Nanobody changes against the toxin RelE

The target is the bacterial addiction module toxin RelE.

Target sequence: MKYKIEITEDVKTDLSWFKAQERKEILTGIKEQLLHEPMKETRNRKKLRDNSVAPWELRLGKYRIFYQVDNDIVTVVVISVGMKKHNILYIRGKEIKI

Starting nanobody, numbered sequentially along its chain: QVQLVESGGGVVQAGGSLRLSCAASGSTSNIFQMAWYRQAPGNVRRLVAAINVIRGAINYEDSVRGRFTISRDNAENTVSLQMNSLKPEDTAIYYCNVEYLDGEILEYKDSWGQGTQVTVSS

The predicted pose of the binder on its target:
């Protein structure tokens, strides 16, 4: 089953903090990993505990993509995009604790 | 789809000034970057100046830094290039460009204007 992937205005802002090549890499990885079985836990897709960010995390190297899945409309909604540097998560240059 | 209309080109003597303008229309909410490129005869199209629409970050080609100023009018989705201290080497067709996100396929795309001629005479 193929999911539709949607990004929010907040994610567009998150992406503006990355270089053009990094944005392309992130979007390619999102499509490759989330079009199919976005709620199947893998090395790269993890269900997160209760938190204020999102129920799911996709790991693409140093990048972290936070998303939710609406199975009623077969849609993945990307919530936030950040990166890890020295095991600290940054979104828009700010440290975020989950 | 984003449509672009450039204006402001022309003929000017060395040391003079011109102001180029480019208006974006259509699906403008997904624009990430607006830019000016130029192409001299026999050469490839090269970046002159760019502005990130979301964060406002600006980048210039080294040869125009300090002489050219890119600016954006948020209310009209218009980007301008103020070109001062013009040199014959600045003679080229100048193209407006936008980079935008196609949300249907999640890919960055470019739209280009038709180009406007700038000629700087000695």
């Amino acid at each position: 089953m193929k999911y539709k992937i949607e990004i929010t205005e907040d994610v567009k802002t998150d992406l503006s903090w990355f270089k053009a090549q990094e944005r392309k890499e992130i979007l390619t990885g999102i499509k490759e990993q989330l079009l199919h079985e976005p709620m199947k836990e893998t090395r790269n897709r993890k269900k997160l505990r209760d938190n204020s960010v999102a129920p799911w995390e996709l790991r693409l190297g140093k990048y972290r993509i936070f998303y939710q899945v609406d199975n009623d409309i077969v849609t993945v909604v990307v919530i936030s995009v950040g990166m890890k540097k020295h095991n600290i998560l940054y979104i828009r240059g700010k440290e975020i604790k989950i | 789809q984003v449509q672009l209309v450039e204006s402001g080109g022309g003929v000017v003597q060395a040391g003079g000034s011109l102001r180029l303008s480019c208006a974006a229309s259509g699906s403008t909410s997904n624009i990430f970057q607006m830019a000016w490129y130029r192409q001299a005869p026999g050469n490839v199209r090269r970046l002159v100046a760019a502005i990130n629409v979301i964060r406002g970050a600006i980048n210039y080609e080294d040869s125009v830094r300090g002489r050219f100023t890119i600016s954006r009018d948020n209310a009209e989705n218009t980007v301008s290039l103020q070109m001062n201290s013009l040199k014959p080497e600045d003679t080229a067709i100048y193209y407006c460009n936008v980079e935008y996100l196609d949300g249907e396929i999640l890919e960055y795309k470019d739209s280009w204007g038709q180009g406007t001629q700038v000629t700087v005479s000695s």

All structures and outcomes here come from computational prediction, and none from an assay.

1. The predicted effect of changing serine 29 to arginine, in the binder's CDR1, is neutral for binding. Ser29 only grazes the target's Lys12, and Arg29 finds no lasting partner on RelE. The position appears to lie at the margin of the interface, where a long, charged side chain has little to gain or lose. The starting design remains the incumbent, the best design so far.

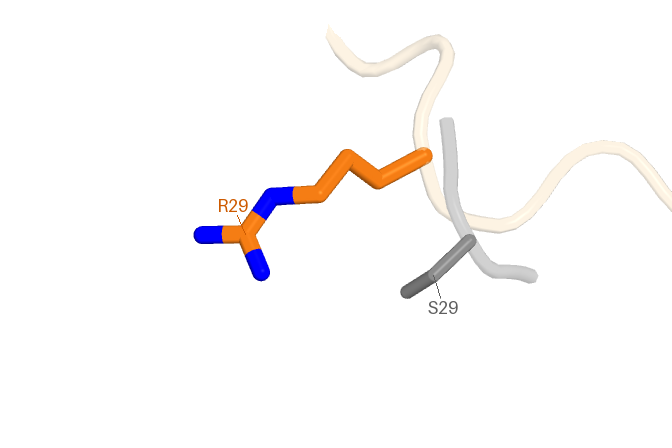
Serine 29 to arginine, with the old side chain gray and the new one orange; target residues, blue in these close-ups, are too distant to be drawn here. In every panel, a dashed line is a polar contact in that particular model; the discussion ignores those that don't recur across predictions.

2. Changing isoleucine 105 to serine, in CDR3, is predicted to weaken binding. Ile105 hydrogen-bonds through its backbone to the target's Lys31, whereas the mutant cannot be placed on RelE with confidence. Serine has the same backbone groups, so that bond alone does not explain the loss. A larger, nonpolar side chain may help hold the loop in shape. The change is dropped.

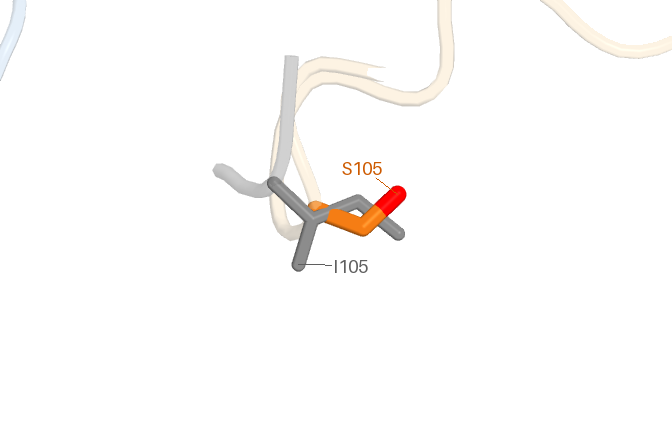
Isoleucine 105 to serine, with no target residue near enough to be drawn.

3. With isoleucine 54 changed to lysine, in CDR2, the binder is expected to bind RelE more avidly than the incumbent. Ile54 rests against the target's helical Thr13 and Ser16. Lys54 keeps both contacts and adds a salt bridge to the target's Glu9, while the binder's Leu101 gains contact with the target's Lys12. Lysine probably suits the site because its carbon chain can stand in for isoleucine while its charged tip reaches the acid. This mutant becomes the incumbent.

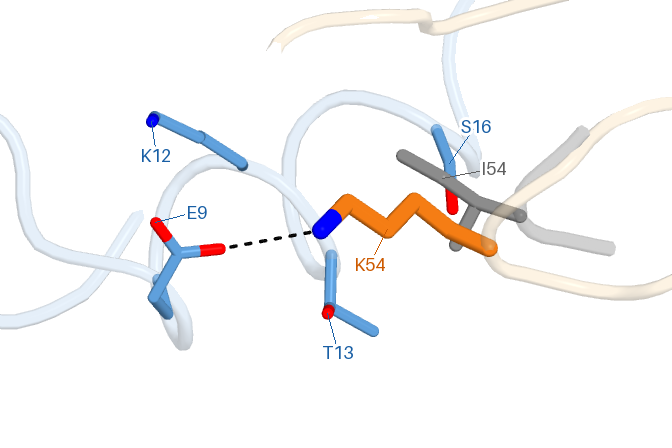
Isoleucine 54 to lysine, beside the target's Glu9, Lys12, Thr13 and Ser16.

4. Changing leucine 101 to tyrosine in the incumbent's CDR3 seems inconsequential for predicted binding. Leu101 touches the target's Lys12, and the larger ring reaches Ile7 and Leu27 as well. The wider footprint brings no clear benefit, which suggests that the site has room for an aromatic residue without needing one. Leucine stays.

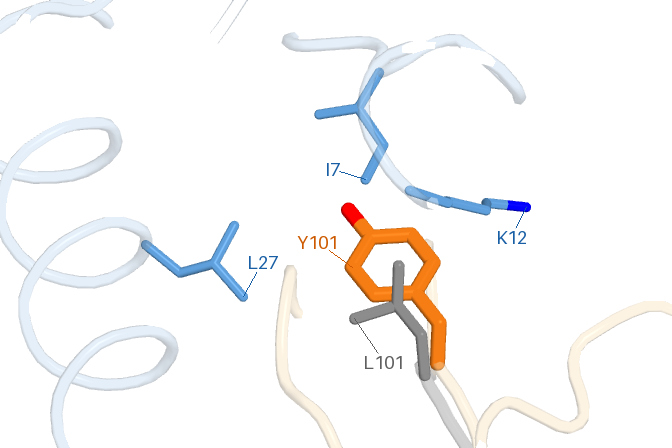
Leucine 101 to tyrosine, with the target's Ile7, Lys12 and Leu27.

5. The computed outcome of changing tyrosine 108 to glutamine, in CDR3, is a large improvement in engagement of the target. Tyr108 lies against RelE's Arg23 and Leu27. Gln108 instead fits along Ala20, Arg23 and Lys24, and hydrogen-bonds to Arg23. Elsewhere, the binder's Phe32 and Leu101 pick up the target's Lys12 and Leu27 respectively, and the binder's Asn52 bonds to the backbone of the target's Ser16. A slimmer polar side chain probably suits this basic patch and may let all three loops settle better. The mutant is the new incumbent.

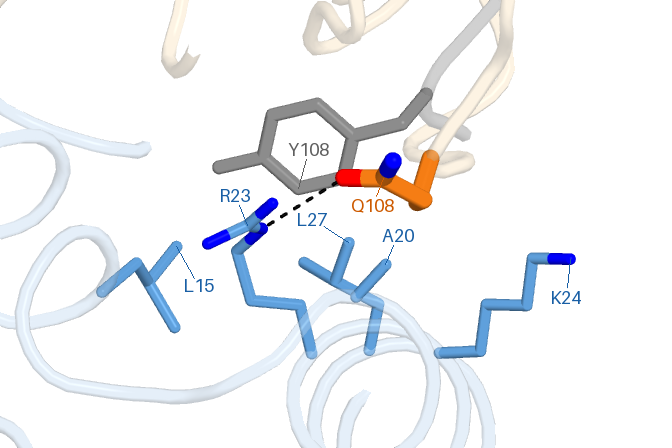
Tyrosine 108 to glutamine, among the target's Leu15, Ala20, Arg23, Lys24 and Leu27.

6. Changing isoleucine 105 to leucine, in CDR3, has a neutral effect on modelled binding. Both residues make the same backbone hydrogen bond to the target's Lys31. Taken with the serine mutant, this suggests that nonpolar bulk matters here more than the exact branching of the side chain. The incumbent keeps Ile105.

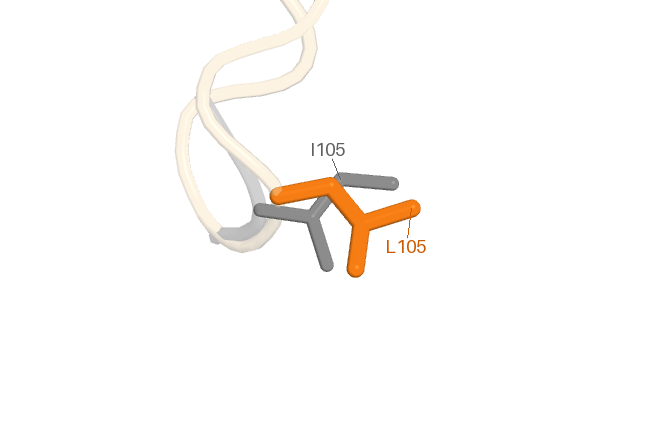
Isoleucine 105 to leucine, with no target residue close enough to appear.

7. Changing asparagine 52 to glutamine, in CDR2, weakens predicted binding. Asn52 hydrogen-bonds to the backbone of the target's Ser16, but Gln52 only brushes that residue, and the binder's Phe32 loses contact with the target's Lys12. The amide group is the same in both, so the likely problem is length: an extra methylene would move it out of line with a partner fixed in a helix. Asn52 is retained.

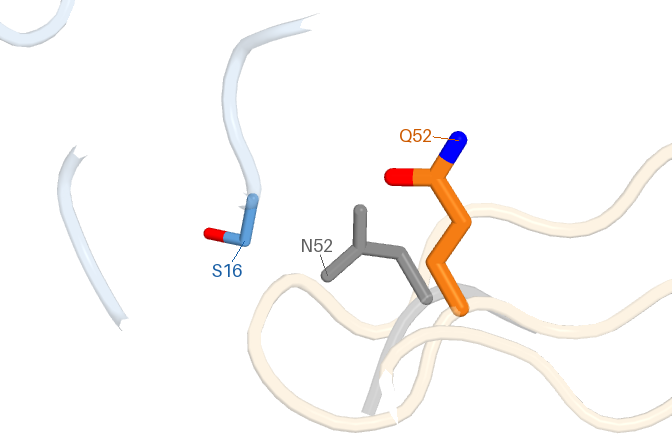
Asparagine 52 to glutamine, next to the target's Ser16.

8. With arginine 55 changed to tryptophan, in CDR2, the binder is expected to bind far less avidly than the incumbent. Arg55 lies across the target's Ser16 and Trp17, while Trp55 meets only Trp17. The bulky, rigid indole may be unable to fit against both residues as flexible arginine does, and contact between two aromatic side chains apparently does not compensate. The incumbent stands.

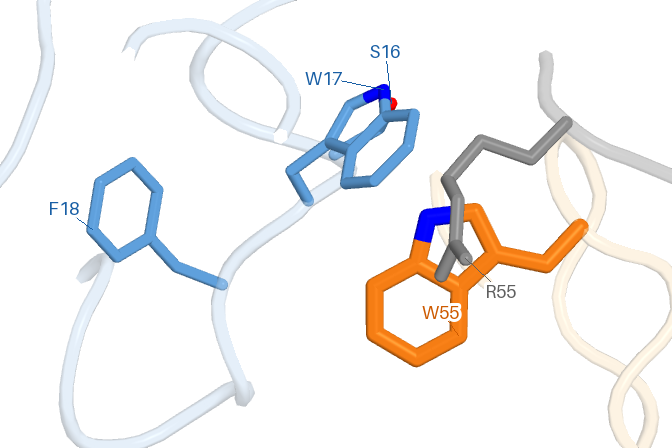
Arginine 55 to tryptophan, with the target's Ser16, Trp17 and Phe18.

9. In the incumbent, changing arginine 55 to serine seems strongly unfavorable to predicted binding. Ser55 holds neither of arginine's target partners, Ser16 and Trp17, presumably because it is too short to reach them. The binder's Leu101 gains contact with the target's Ile7, and its Gln108 bonds to the backbone of the target's Ala20, but these additions do not offset the loss. The change is discarded.

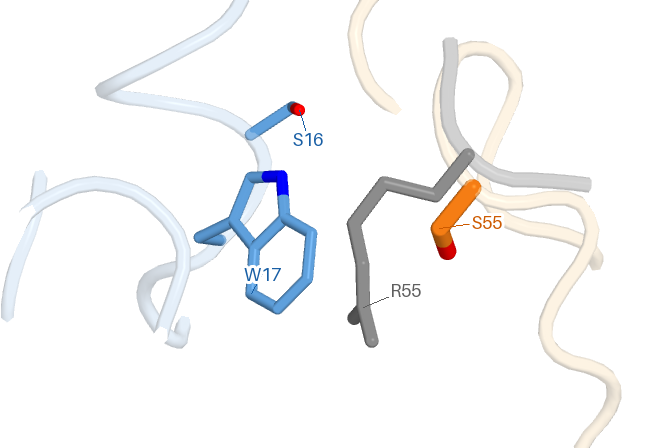
Arginine 55 to serine, with the target's Ser16 and Trp17.

10. For engagement of the target, the modelled outcome of changing phenylalanine 32 to leucine, in CDR1, is a loss. The Phe32 ring spans RelE's Lys12, Leu15, Ser16 and Arg23, of which Leu32 retains only Arg23. The binder's Leu101 also parts from the target's Lys12 and Leu27, although its Leu106 gains the target's Ile30. Hydrophobic character alone appears insufficient, and the breadth of the flat ring probably matters. Phe32 stays.

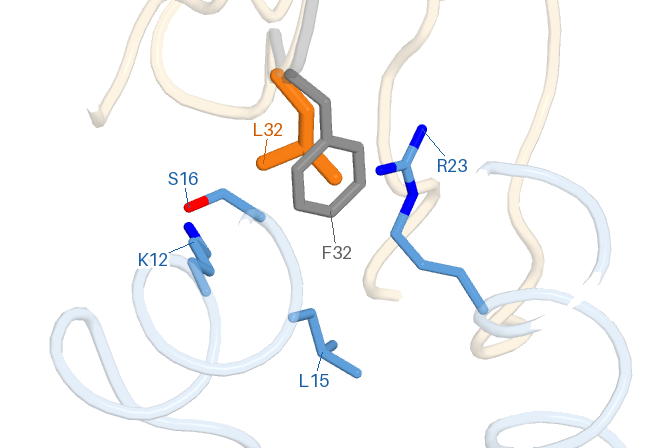
Phenylalanine 32 to leucine, beside the target's Lys12, Leu15, Ser16 and Arg23.

11. The predicted effect on binding of changing phenylalanine 32 to aspartate is strongly negative. Asp32 gives up the target's Lys12, Leu15 and Ser16, and touches Arg23 without forming a salt bridge. The binder's Arg55 gains a hydrogen bond to the backbone of the target's Ser16, while its Gln108 loses the target's Ala20. Despite the basic residues nearby, this site seems to offer mainly nonpolar surface, where a small acid would cover little and be costly to strip of water. The incumbent is unchanged.

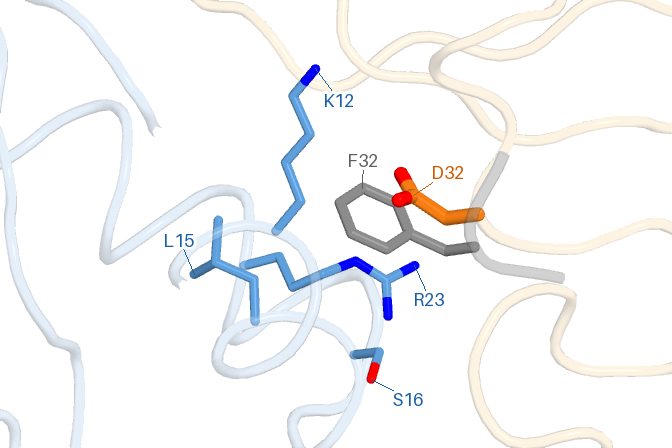
Phenylalanine 32 to aspartate, beside the target's Lys12, Leu15, Ser16 and Arg23.

12. Changing arginine 55 to methionine is computed to weaken binding. Met55 keeps the target's Trp17 but loses Ser16, and the binder's Gln108 adds a hydrogen bond to the backbone of the target's Ala20. The penalty is smaller than with tryptophan or serine. A flexible chain may reproduce part of arginine's fit while lacking its flat, polar end. The change is not carried forward.

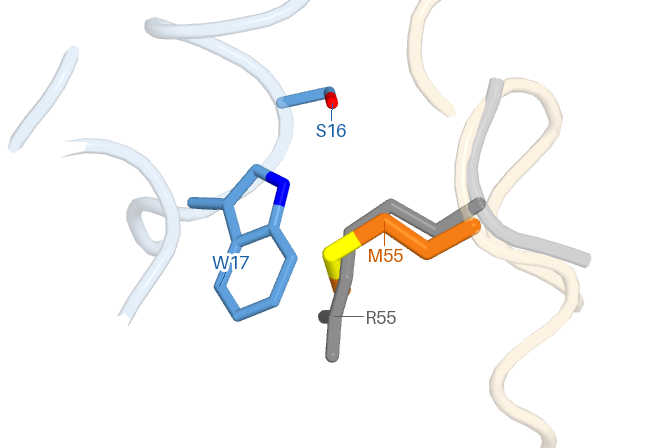
Arginine 55 to methionine, near the target's Ser16 and Trp17.

13. The mutant with leucine 106 changed to arginine, in CDR3, is predicted to bind far less avidly than the incumbent. Leu106 nestles among the target's Ile5, Ile7, Leu27 and Lys31, and its backbone hydrogen-bonds to Lys31. With arginine, no reliable arrangement of the complex emerges, so its contacts are unknown. A reasonable inference is that this largely hydrophobic patch cannot accommodate a long, charged side chain. Leu106 is kept.

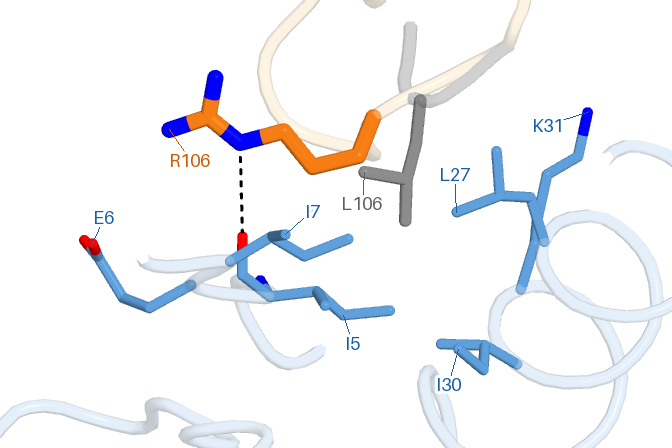
Leucine 106 to arginine, among the target's Ile5, Glu6, Ile7, Leu27, Ile30 and Lys31.

14. Changing arginine 55 to histidine in the incumbent appears to be of little consequence for computed binding. Like arginine, His55 touches both Ser16 and Trp17 of the target, which tryptophan, serine and methionine do not. Histidine is mostly uncharged at neutral pH, so a flat, polar group that fits against both residues may count for more than positive charge. With no gain, Arg55 remains.

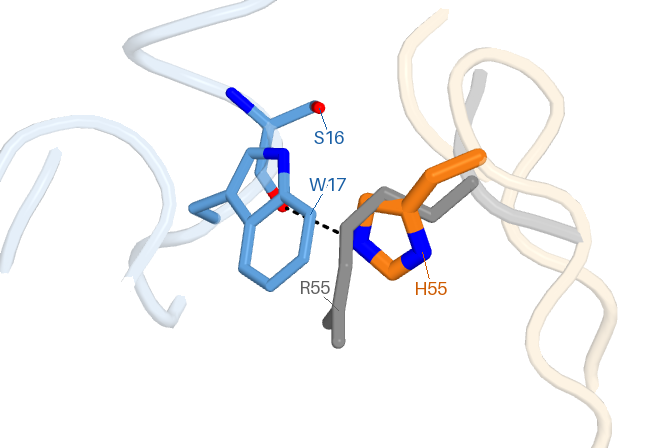
Arginine 55 to histidine, alongside the target's Ser16 and Trp17.

15. The predicted outcome of changing leucine 101 to valine, in CDR3, is a loss of engagement. Leu101 bridges the target's Lys12 and Leu27, whereas the shorter valine reaches only Leu27. Since tyrosine touches both and is tolerated in an earlier incumbent, the position seems to need at least the reach of leucine. The incumbent holds.

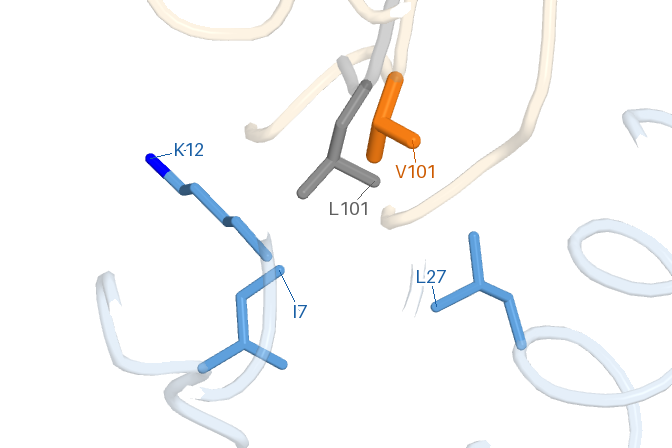
Leucine 101 to valine, with the target's Ile7, Lys12 and Leu27.

16. Changing glutamine 108 to glutamate, in CDR3, has a positive effect on predicted binding. Glu108 keeps glutamine's contacts with the target's Ala20, Arg23 and Lys24, and the hydrogen bond to Arg23 becomes a salt bridge. The two side chains are nearly identical in shape, so the gain most likely comes from placing a negative charge against this basic stretch of helix. This mutant takes over as the incumbent.

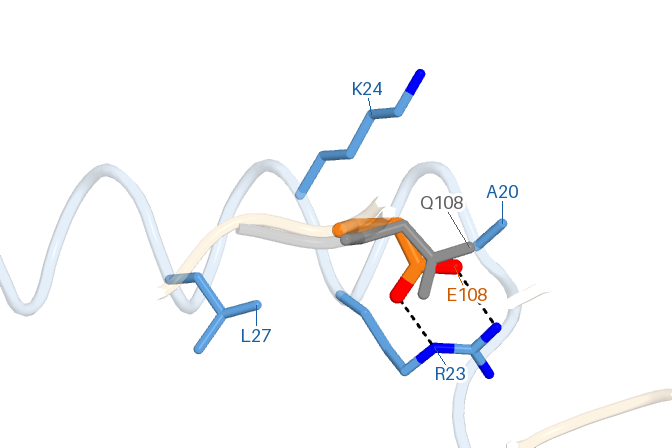
Glutamine 108 to glutamate, beside the target's Ala20, Arg23, Lys24 and Leu27.

17. Changing phenylalanine 32 to leucine, now in the binder carrying Glu108, greatly weakens modelled binding. Leu32 again keeps the target's Arg23 and loses Lys12, Leu15 and Ser16. This time the binder's Arg55 and Glu108 also lose the target's Ser16 and Lys24 respectively, while its Leu101 gains the target's Ile7. In both backgrounds the disturbance spreads beyond CDR1, suggesting that the ring helps seat the neighboring loops. The change is dropped.

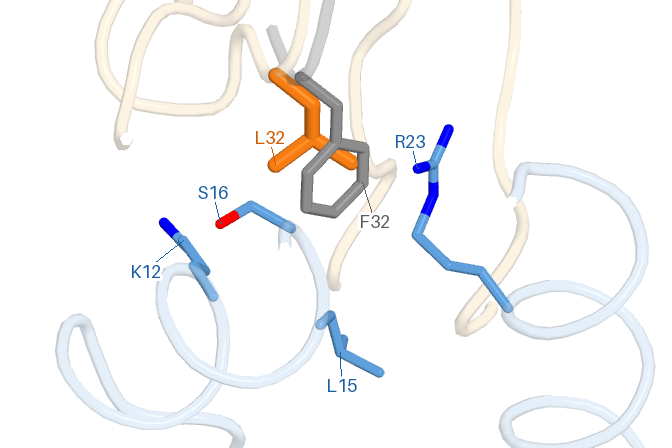
Phenylalanine 32 to leucine, with the target's Lys12, Leu15, Ser16 and Arg23.

18. With arginine 55 changed to tyrosine, the binder is expected to bind much less avidly than the incumbent. Arg55 rests on the target's Ser16 and Trp17, but the mutant's placement is too uncertain for its contacts to explain the result. Together with the tryptophan mutant, it suggests that large aromatic side chains fit poorly where the smaller histidine ring is accepted. Arg55 stays.

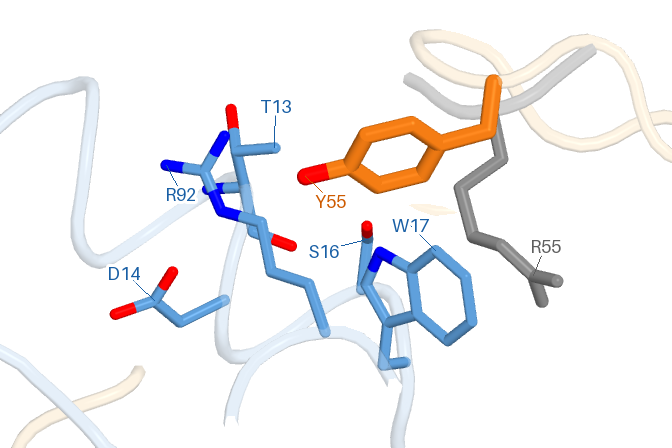
Arginine 55 to tyrosine, laid onto the earlier design's pose, with the target's Thr13, Asp14, Ser16, Trp17 and Arg92.

The best design overall carries isoleucine 54 to lysine and tyrosine 108 to glutamate, the latter reached by way of glutamine. It is predicted to bind far better than the starting nanobody, and its interface is modelled with confidence.

Final sequence: QVQLVESGGGVVQAGGSLRLSCAASGSTSNIFQMAWYRQAPGNVRRLVAAINVKRGAINYEDSVRGRFTISRDNAENTVSLQMNSLKPEDTAIYYCNVEYLDGEILEEKDSWGQGTQVTVSS

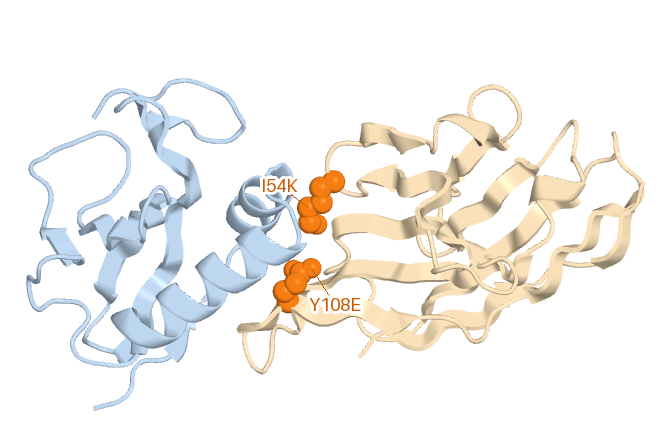
The whole final complex, with RelE pale blue, the binder pale orange and the side chains that differ from the start as orange spheres.

Against RelE, the predictions favor a binder with nonpolar anchors at positions 32 and 106. Phe32 lays a broad ring across the target's Lys12, Leu15, Ser16 and Arg23, and Leu106 occupies the patch around the target's Ile5, Ile7 and Leu27. In support, binder position 101 does best with the reach of leucine or tyrosine, and position 105 with isoleucine or leucine.

Around these anchors, the predictions favor closely fitted polar groups. The largest gain comes from replacing the ring at binder position 108 with a slimmer side chain that bonds to the target's Arg23, and an acid there is the best of those tried. Lysine is preferred to isoleucine at position 54, although its salt bridge to the target's Glu9 is absent from the final complex, where it touches only Ser16. Position 52 suits the short amide of asparagine, and position 55 suits arginine or histidine, which touch both Ser16 and Trp17 of the target. The binder's Glu99 and Glu107 form salt bridges with the target's Arg23 and Lys31, and its Asn30 hydrogen-bonds to the target's Lys12, but no mutant tests these three.

In the binder, the predictions argue against leucine or aspartate at 32, a longer amide at 52, valine at 101, serine at 105 and arginine at 106. At 55 they disfavor serine, methionine and the large aromatic residues.